The target is a type III secretion system chaperone from Hydrogenophaga, possibly a single domain of it.

Target sequence: MVSIPMHALNDASDARRLITQAGQRLAQITGITEVDDGSWCIDFDGGDGFAAEWSPGGSRLVLTADLGLPTPEGELSALNLALSYNALWREIGDLRIARDGDEGELMLIGELGPEDSEPETFNAALLHFVALRRWWADAIARAASANPAPPAPPGVMFERI

Starting minibinder sequence: MEFTKANFREFKQIVRRGLEEEGIPVSGDYRELKQIFRAAVARNAAAGNPVARAAQDEKTFRLLFRIALRKFREEAR

Folding the sequences together gives this model.
């Protein structure tokens, strides 16, 4: 046997180690703060960011980001777009869009697990999540403006790069 | 701005007091809760609280609000 796993993502200590190295390696990350045991605020350049929280019951690192509130005129379109996105489970995996209550803001939710434990893979997942957050925030804000059918969100057609 | 665990604990106390003063449960409307948290932060910042002043930064506030609300909702179950 020539390969030994070098990294894991099985508990909050693993998540802390991976988040810390991401902050050291990714210039796009402008701040990382563990505000409570197993809960982090991760800031990116351009004023974007998201929360990360370790979920011991599910053994996952859960990422959540605020996507904003659609305008009344764009609400149906934004919700339909979000529901259509969620139906693409083969393409998006554990990513999903949710709403906190009847009139709450929309949220992007993602999950990372042991399959994301290699630092390069973990870091790419964080960059993907923030890019997706940016795309969706813009799409939701523009839902009322009779936009053309947008191209697929980043990562929907998990294409060869 | 970096928020320590001690600063986050102070943030939670500030906004929990705001919720208690309004009589609004943490299971309530997300937008209303966000506005209550903002108001509590603003009042304490005006009173000179340095944690509240730091939490007025919009990016900082949004992240702290989401984490704190989730923690409060877990506690209320």
């Amino acid at each position: 046997m020539v390969s030994i796993p070098m990294h894991a993502l099985n508990d909050a200590s693993d998540a802390r180690r991976l988040i810390t190295q991401a902050g050291q390696r990714l210039a796009q990350i402008t701040g990382i703060t563990e505000v409570d045991d197993g809960s982090w605020c991760i800031d990116f350049d351009g004023g974007d960011g998201f929360a990360a929280e370790w979920s011991p019951g599910g053994s996952r690192l859960v990422l959540t980001a605020d996507l904003g509130l659609p305008t009344p005129e764009g609400e149906l379109s934004a919700l339909n777009l979000a529901l259509s996105y969620n139906a693409l489970w083969r393409e998006i995996g554990d990513l999903r869009i949710a709403r906190d209550g009847d009139e709450g803001e929309l949220m992007l939710i993602g999950e990372l697990g042991p399959e994301d434990s290699e630092p390069e893979t973990f870091n790419a997942a964080l960059l993907h999540f923030v890019a997706l957050r940016r795309w969706w925030a813009d799409a939701i804000a523009r839902a009322a403006s009779a936009n053309p059918a947008p191209p697929a969100p980043p990562g929907v057609m998990f294409e060869r790069i | 701005m970096e928020f320590t665990k001690a600063n986050f604990r102070e943030f939670k106390q500030i906004v929990r007091r705001g919720l208690e003063e309004e009589g609004i449960p943490v299971s309530g409307d997300y937008r209303e809760l966000k506005q209550i948290f903002r108001a509590a932060v603003a009042r304490n910042a005006a009173a000179g609280n340095p944690v509240a002043r730091a939490a007025q930064d919009e990016k900082t506030f949004r992240l702290l609000f989401r984490i704190a609300l989730r923690k409060f909702r877990e506690e209320a179950r």

All structures and outcomes described here were predicted by computation, and none was measured.

Under F3I/K34Y/R70L, predicted affinity went down relative to the template, the best design so far and initially the starting one. Binder Phe3 had grazed target Thr33 and Val35, while Lys34 had formed salt bridges with target Asp66 and Glu105, and Arg70 with target Glu53. This candidate could not be docked reliably. Removing positive charge opposite an acidic surface may have hurt, but no replacement could be singled out.

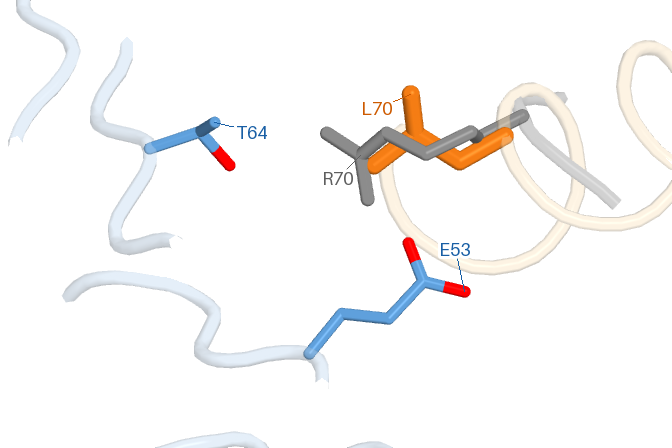
R70L near target Glu53 and Thr64, with the old side chain gray, the new one orange and target residues blue. In every panel, a dashed line is a polar contact in that particular model; the text counts only contacts that most of the models share.

Modelled affinity after F8H/L63F/R70L was reduced. Binder Phe8 had rested on target Val35 and Asp36, and Leu63 on target Cys41 and Phe50. The candidate altered both patches and again gave up Arg70's charge, and its placement was too uncertain to separate these effects.

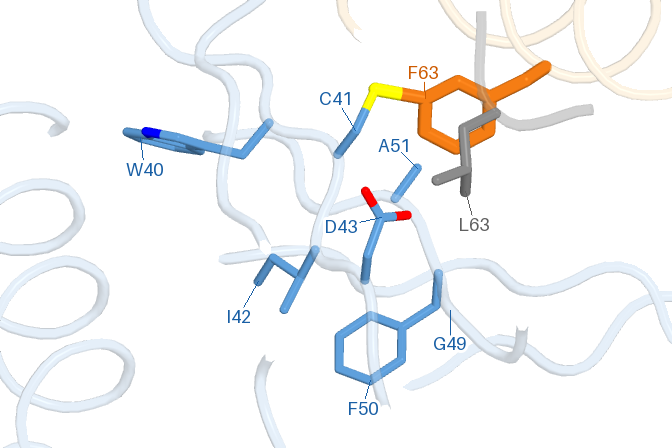
L63F beside target Cys41, Phe50 and Ala51.

With F8I alone, the binder was predicted to be a looser partner. No dependable binding arrangement emerged. Isoleucine is hydrophobic too, so the contact with target Val35 and Asp36 probably depended on the reach or flat shape of the phenylalanine ring.

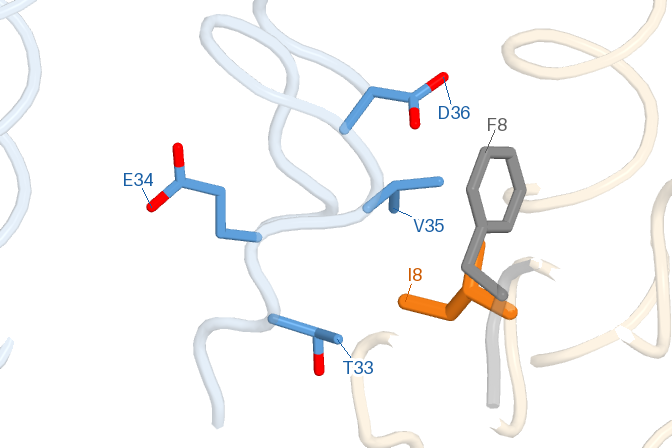
F8I beside target Val35 and Asp36.

Under Y30N, computed affinity held roughly steady. In the binder's second helix, Tyr30 had lain against target loop residues Asp100, Gly104 and Glu105. Asparagine traded that packing for a hydrogen bond to Asp100, suggesting the ring was dispensable. The template stayed.

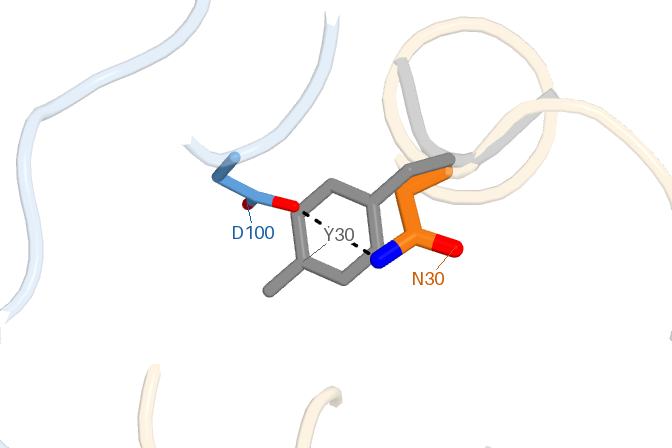
Y30N near target Asp100, with the old binder laid onto the new pose.

Predicted affinity after R66Q/I67V/K71Y fell. All three positions lay in the binder's fourth helix: Arg66 had paired with target Asp66, Ile67 had covered target Val35 and Ala51, and Lys71 had bonded to target Asp36 and Ser39. The candidate had no trustworthy pose, so lost charge and reduced hydrophobic bulk both remained possible causes.

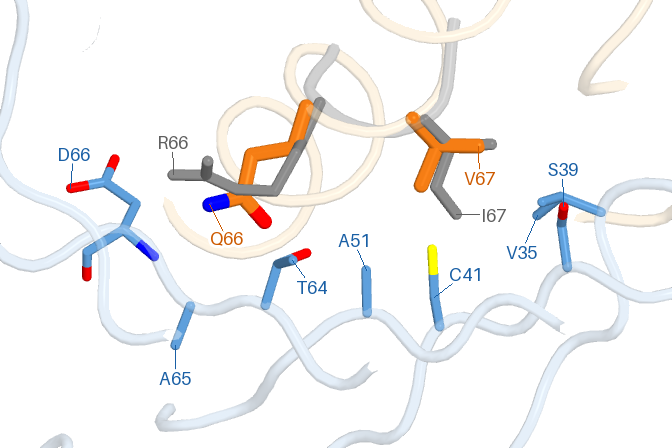
R66Q and I67V with target Val35, Ala51, Thr64 and Asp66.

F8Y/R62S/I67V made the binder a looser partner in the prediction. Binder Arg62 had sat near target Arg133, so serine removed a potential repulsion. However, the candidate also added a hydroxyl to Phe8 and shortened Ile67, both of which had touched target Val35. Its position on the target was unresolved, leaving the cause open.

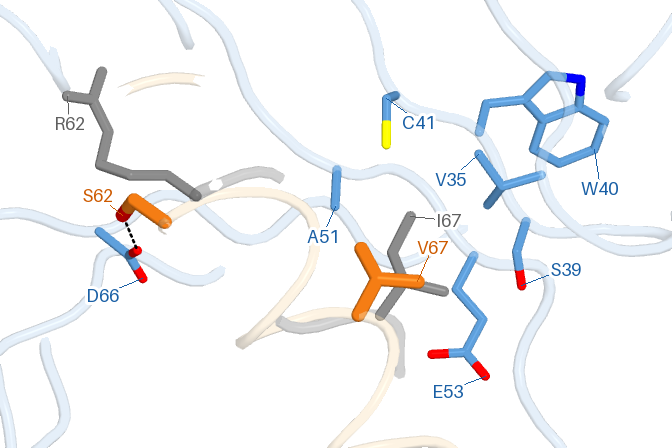
I67V and R62S with target Val35, Ala51 and Asp66.

Under L69R, expected affinity stayed about level, and the template was retained. Binder Leu69 had only brushed target Asp100. Arginine formed a salt bridge there, but binder Arg73 lost its own to the same aspartate, so the exchange may have added little.

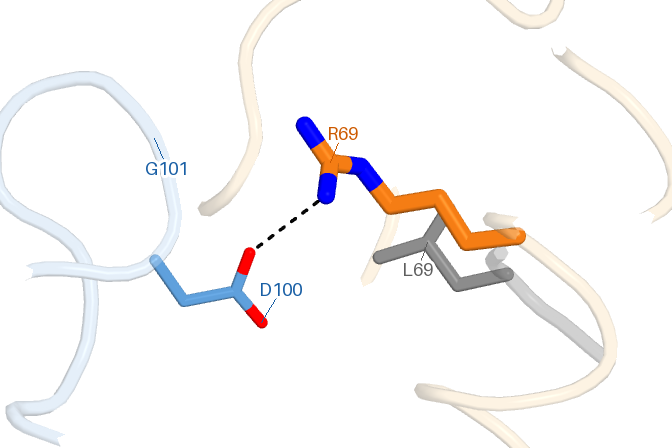
L69R near target Asp100 and Gly101.

Computed affinity after Y30R was essentially unchanged. Arginine packed against target Asp100 and paired with its charge, while giving up the tyrosine's contacts with target Gly104 and Glu105. Binder position 30 seemed tolerant of quite different polar side chains, and the template again stayed.

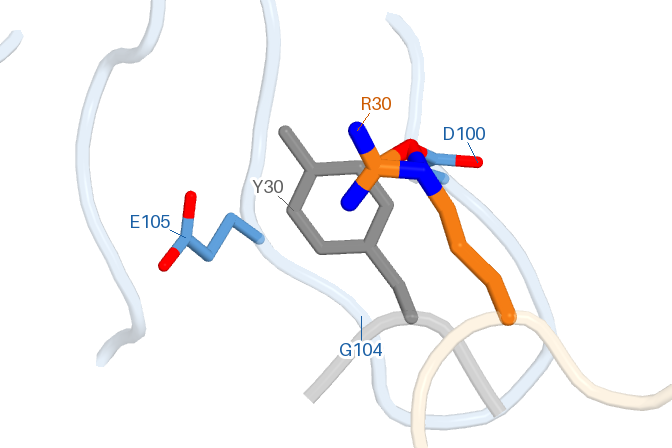
Y30R with target Asp100, Gly104 and Glu105.

With L63R engineered in, the binder was predicted to be a tighter partner, and this candidate became the template. Binder Leu63 had lain on target strand residues Cys41 and Phe50. Arginine kept the Cys41 contact, touched target Ala51 and reached target Asp43 with a salt bridge. It probably suited this spot because its hydrocarbon stem could pack while its charged tip met an acid beside the patch.

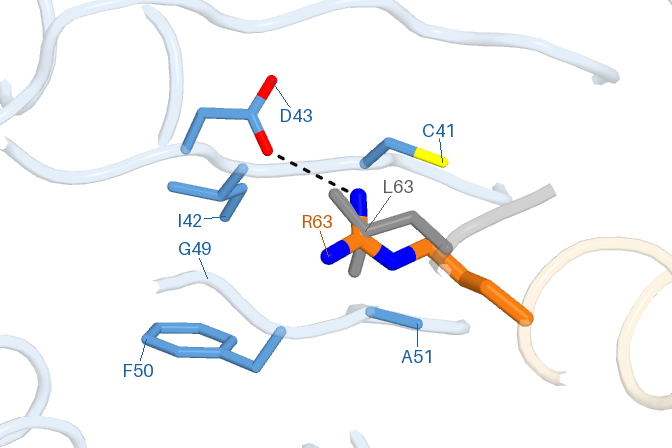
L63R with target Cys41, Asp43, Phe50 and Ala51.

Under K34R, predicted affinity went down. In this template, binder Lys34 had formed salt bridges with target Asp100 and Glu105, whereas arginine made only glancing contact with Asp100. The charge was conserved, but the bulkier tip apparently did not settle against the loop in these surroundings.

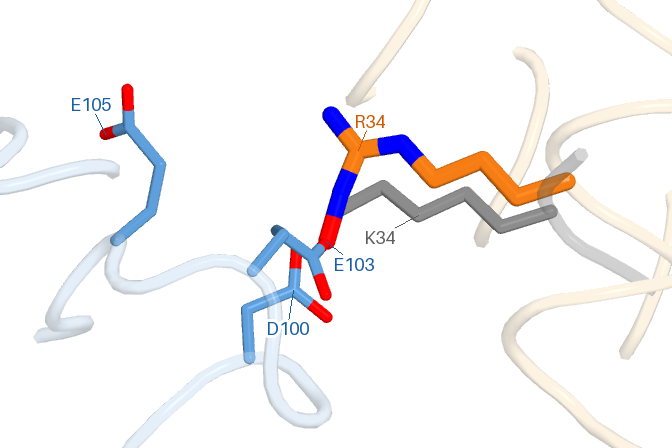
K34R near target Asp100, Glu103 and Glu105.

Modelled affinity after K5H/Y30Q/K34R was lower. Binder His5 touched target Val35 and Asp36 but lacked the lysine's salt bridge to target Asp37. Gln30 kept a hydrogen bond to target Asp100 with less packing than tyrosine, and Arg34 paired with Asp100 but not Glu105. The lost charge pairs were plausible causes, though their shares could not be separated.

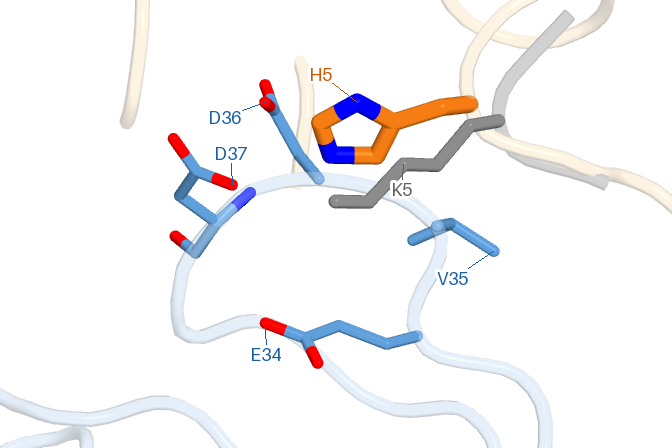
K5H beside target Glu34, Val35, Asp36 and Asp37.

N7R/Y30Q/F65Y made the binder a far tighter partner in the prediction, and all three replacements entered the template. Binder position 7 had no consistent target contact before or after. Gln30 preserved the hydrogen bond to target Asp100 and the packing on Gly101. Phe65 had made no lasting contact, but Tyr65 packed on Asp100 and hydrogen-bonded to it, as its added hydroxyl allowed. That was an appealing explanation, although no candidate tested F65Y alone.

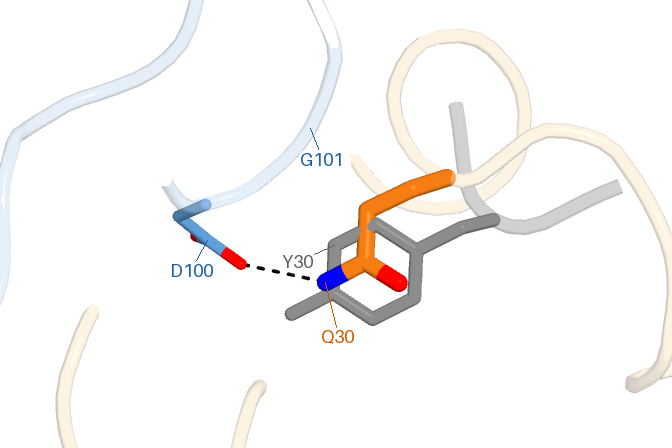
Y30Q beside target Asp100 and Gly101.

Under R62M, computed affinity dropped. By now binder Arg62 lay against target Asp66 and Glu105, forming salt bridges with both. Methionine kept only the packing on Glu105, and binder Arg66 also lost its pairing with that glutamate. A long neutral side chain was apparently no substitute for positive charge here.

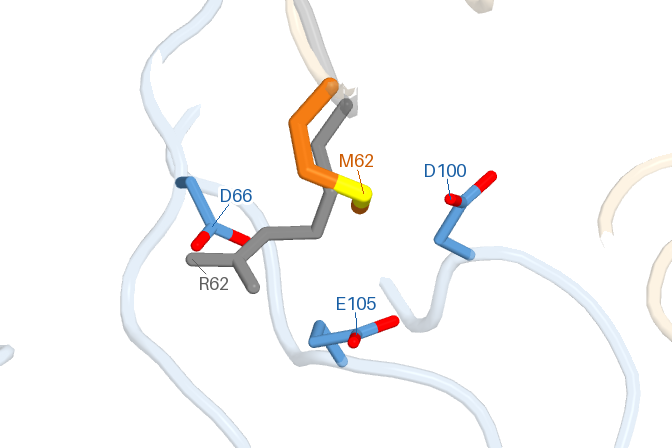
R62M with target Asp66, Asp100 and Glu105.

Predicted affinity after E2H was about the same, so the template stood. Near the binder's N-terminus, Glu2 had packed on target Thr33, which histidine only skimmed. This peripheral contact seemed to contribute little.

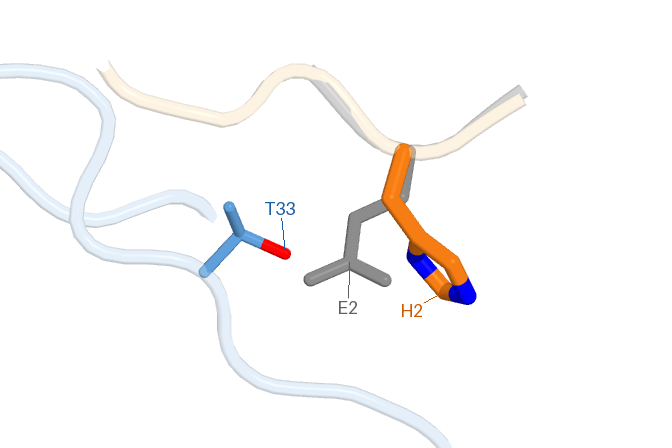
E2H near target Thr33.

With F3H, the binder was expected to be a looser partner. Binder Phe3 had touched target Thr33 and Val35 only lightly, and histidine made no persistent contact. So small a change in contacts did not readily explain the result, though the hydrophobic ring may have supported the binder's own fold.

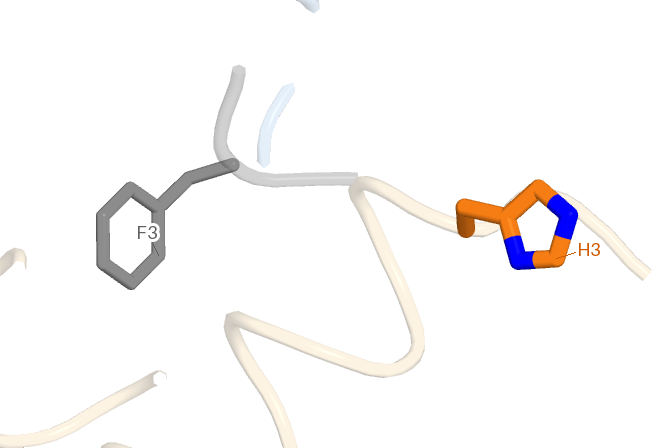
F3H, with the old binder laid onto the new pose and no target residue close enough to draw.

Under F8R/K34R/R63Q, predicted affinity went down sharply, and no credible pose was found. The candidate put a charge where binder Phe8 had covered target Val35, changed the lysine paired with target Glu105, and neutralized the partner of target Asp43. Earlier candidates had suggested that positions 8 and 63 mattered, but the loss could not be assigned to one replacement.

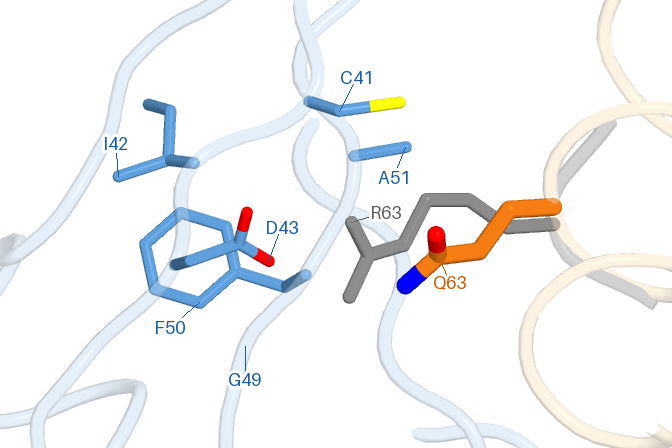
R63Q near target Cys41 and Asp43, with the variant laid onto the earlier design's pose.

Modelled affinity after I67H was greatly reduced. Binder Ile67 had packed on target Val35 and Glu53, and histidine lay against Val35, Ser39 and Ala51. Meanwhile, binder Lys71 lost a hydrogen bond to the backbone of target Asp37, and binder Glu74 came near the like-charged target Glu53. A polar ring probably fitted this largely nonpolar spot poorly and disturbed its neighbors.

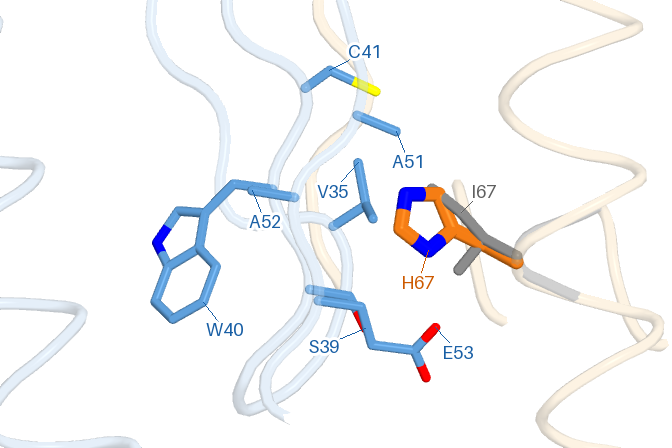
I67H with target Val35, Ser39, Ala51 and Glu53.

When K34R was engineered into the current template, the binder was predicted to be a tighter partner, and the replacement was kept. Binder Lys34 had paired with target Glu105. Arginine instead formed a salt bridge with target Asp100 and hydrogen bonds to the backbone of Asp100 and Asp102, while binder Arg31 gained packing on Asp102. The same replacement had lowered predicted affinity before N7R/Y30Q/F65Y, so the changed surroundings may have let arginine's broad, hydrogen-bonding tip engage the loop.

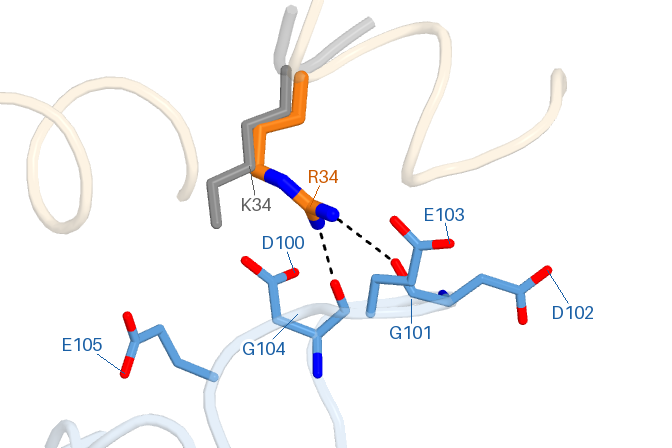
K34R beside the target loop from Asp100 to Glu105.

This last candidate was the best overall. It carried N7R/Y30Q/K34R/L63R/F65Y, with a confidently modelled interface and far better predicted binding than the starting design.

Final sequence: MEFTKARFREFKQIVRRGLEEEGIPVSGDQRELRQIFRAAVARNAAAGNPVARAAQDEKTFRRLYRIALRKFREEAR

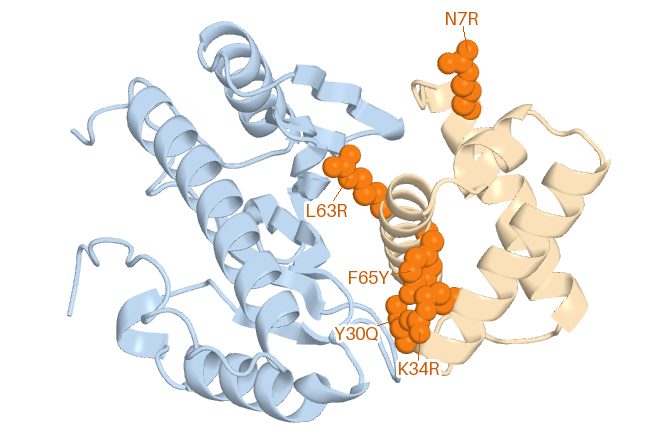
The final complex, with the target pale blue, the binder pale orange and side chains that differ from the start as orange spheres.

The predictions favored a binder that covered a small nonpolar patch and met the surrounding acids with positive side chains. Over target Val35, they preferred phenylalanine at binder position 8 and isoleucine at 67. Arginine suited position 62, facing target Asp66 and Glu105, and position 63, spanning target Cys41 and Asp43. The best design also retained Lys5, Lys12 and Lys71 against target Asp36 and Asp37, Arg66 against target Asp66 and Asp100, and Arg70 against target Glu53, though none was tested alone.

At the target's Asp100 loop, the favored arrangement was a cluster of hydrogen-bond donors: binder Gln30, Tyr65 and Arg34, the last helping only once the trio of replacements that included the other two was present. Simply adding positive charge at 30 or 69 brought no clear gain. The predictions argued against replacing Phe8, putting histidine at 3 or 67, neutralizing Arg62, and assuming that lysine and arginine were interchangeable.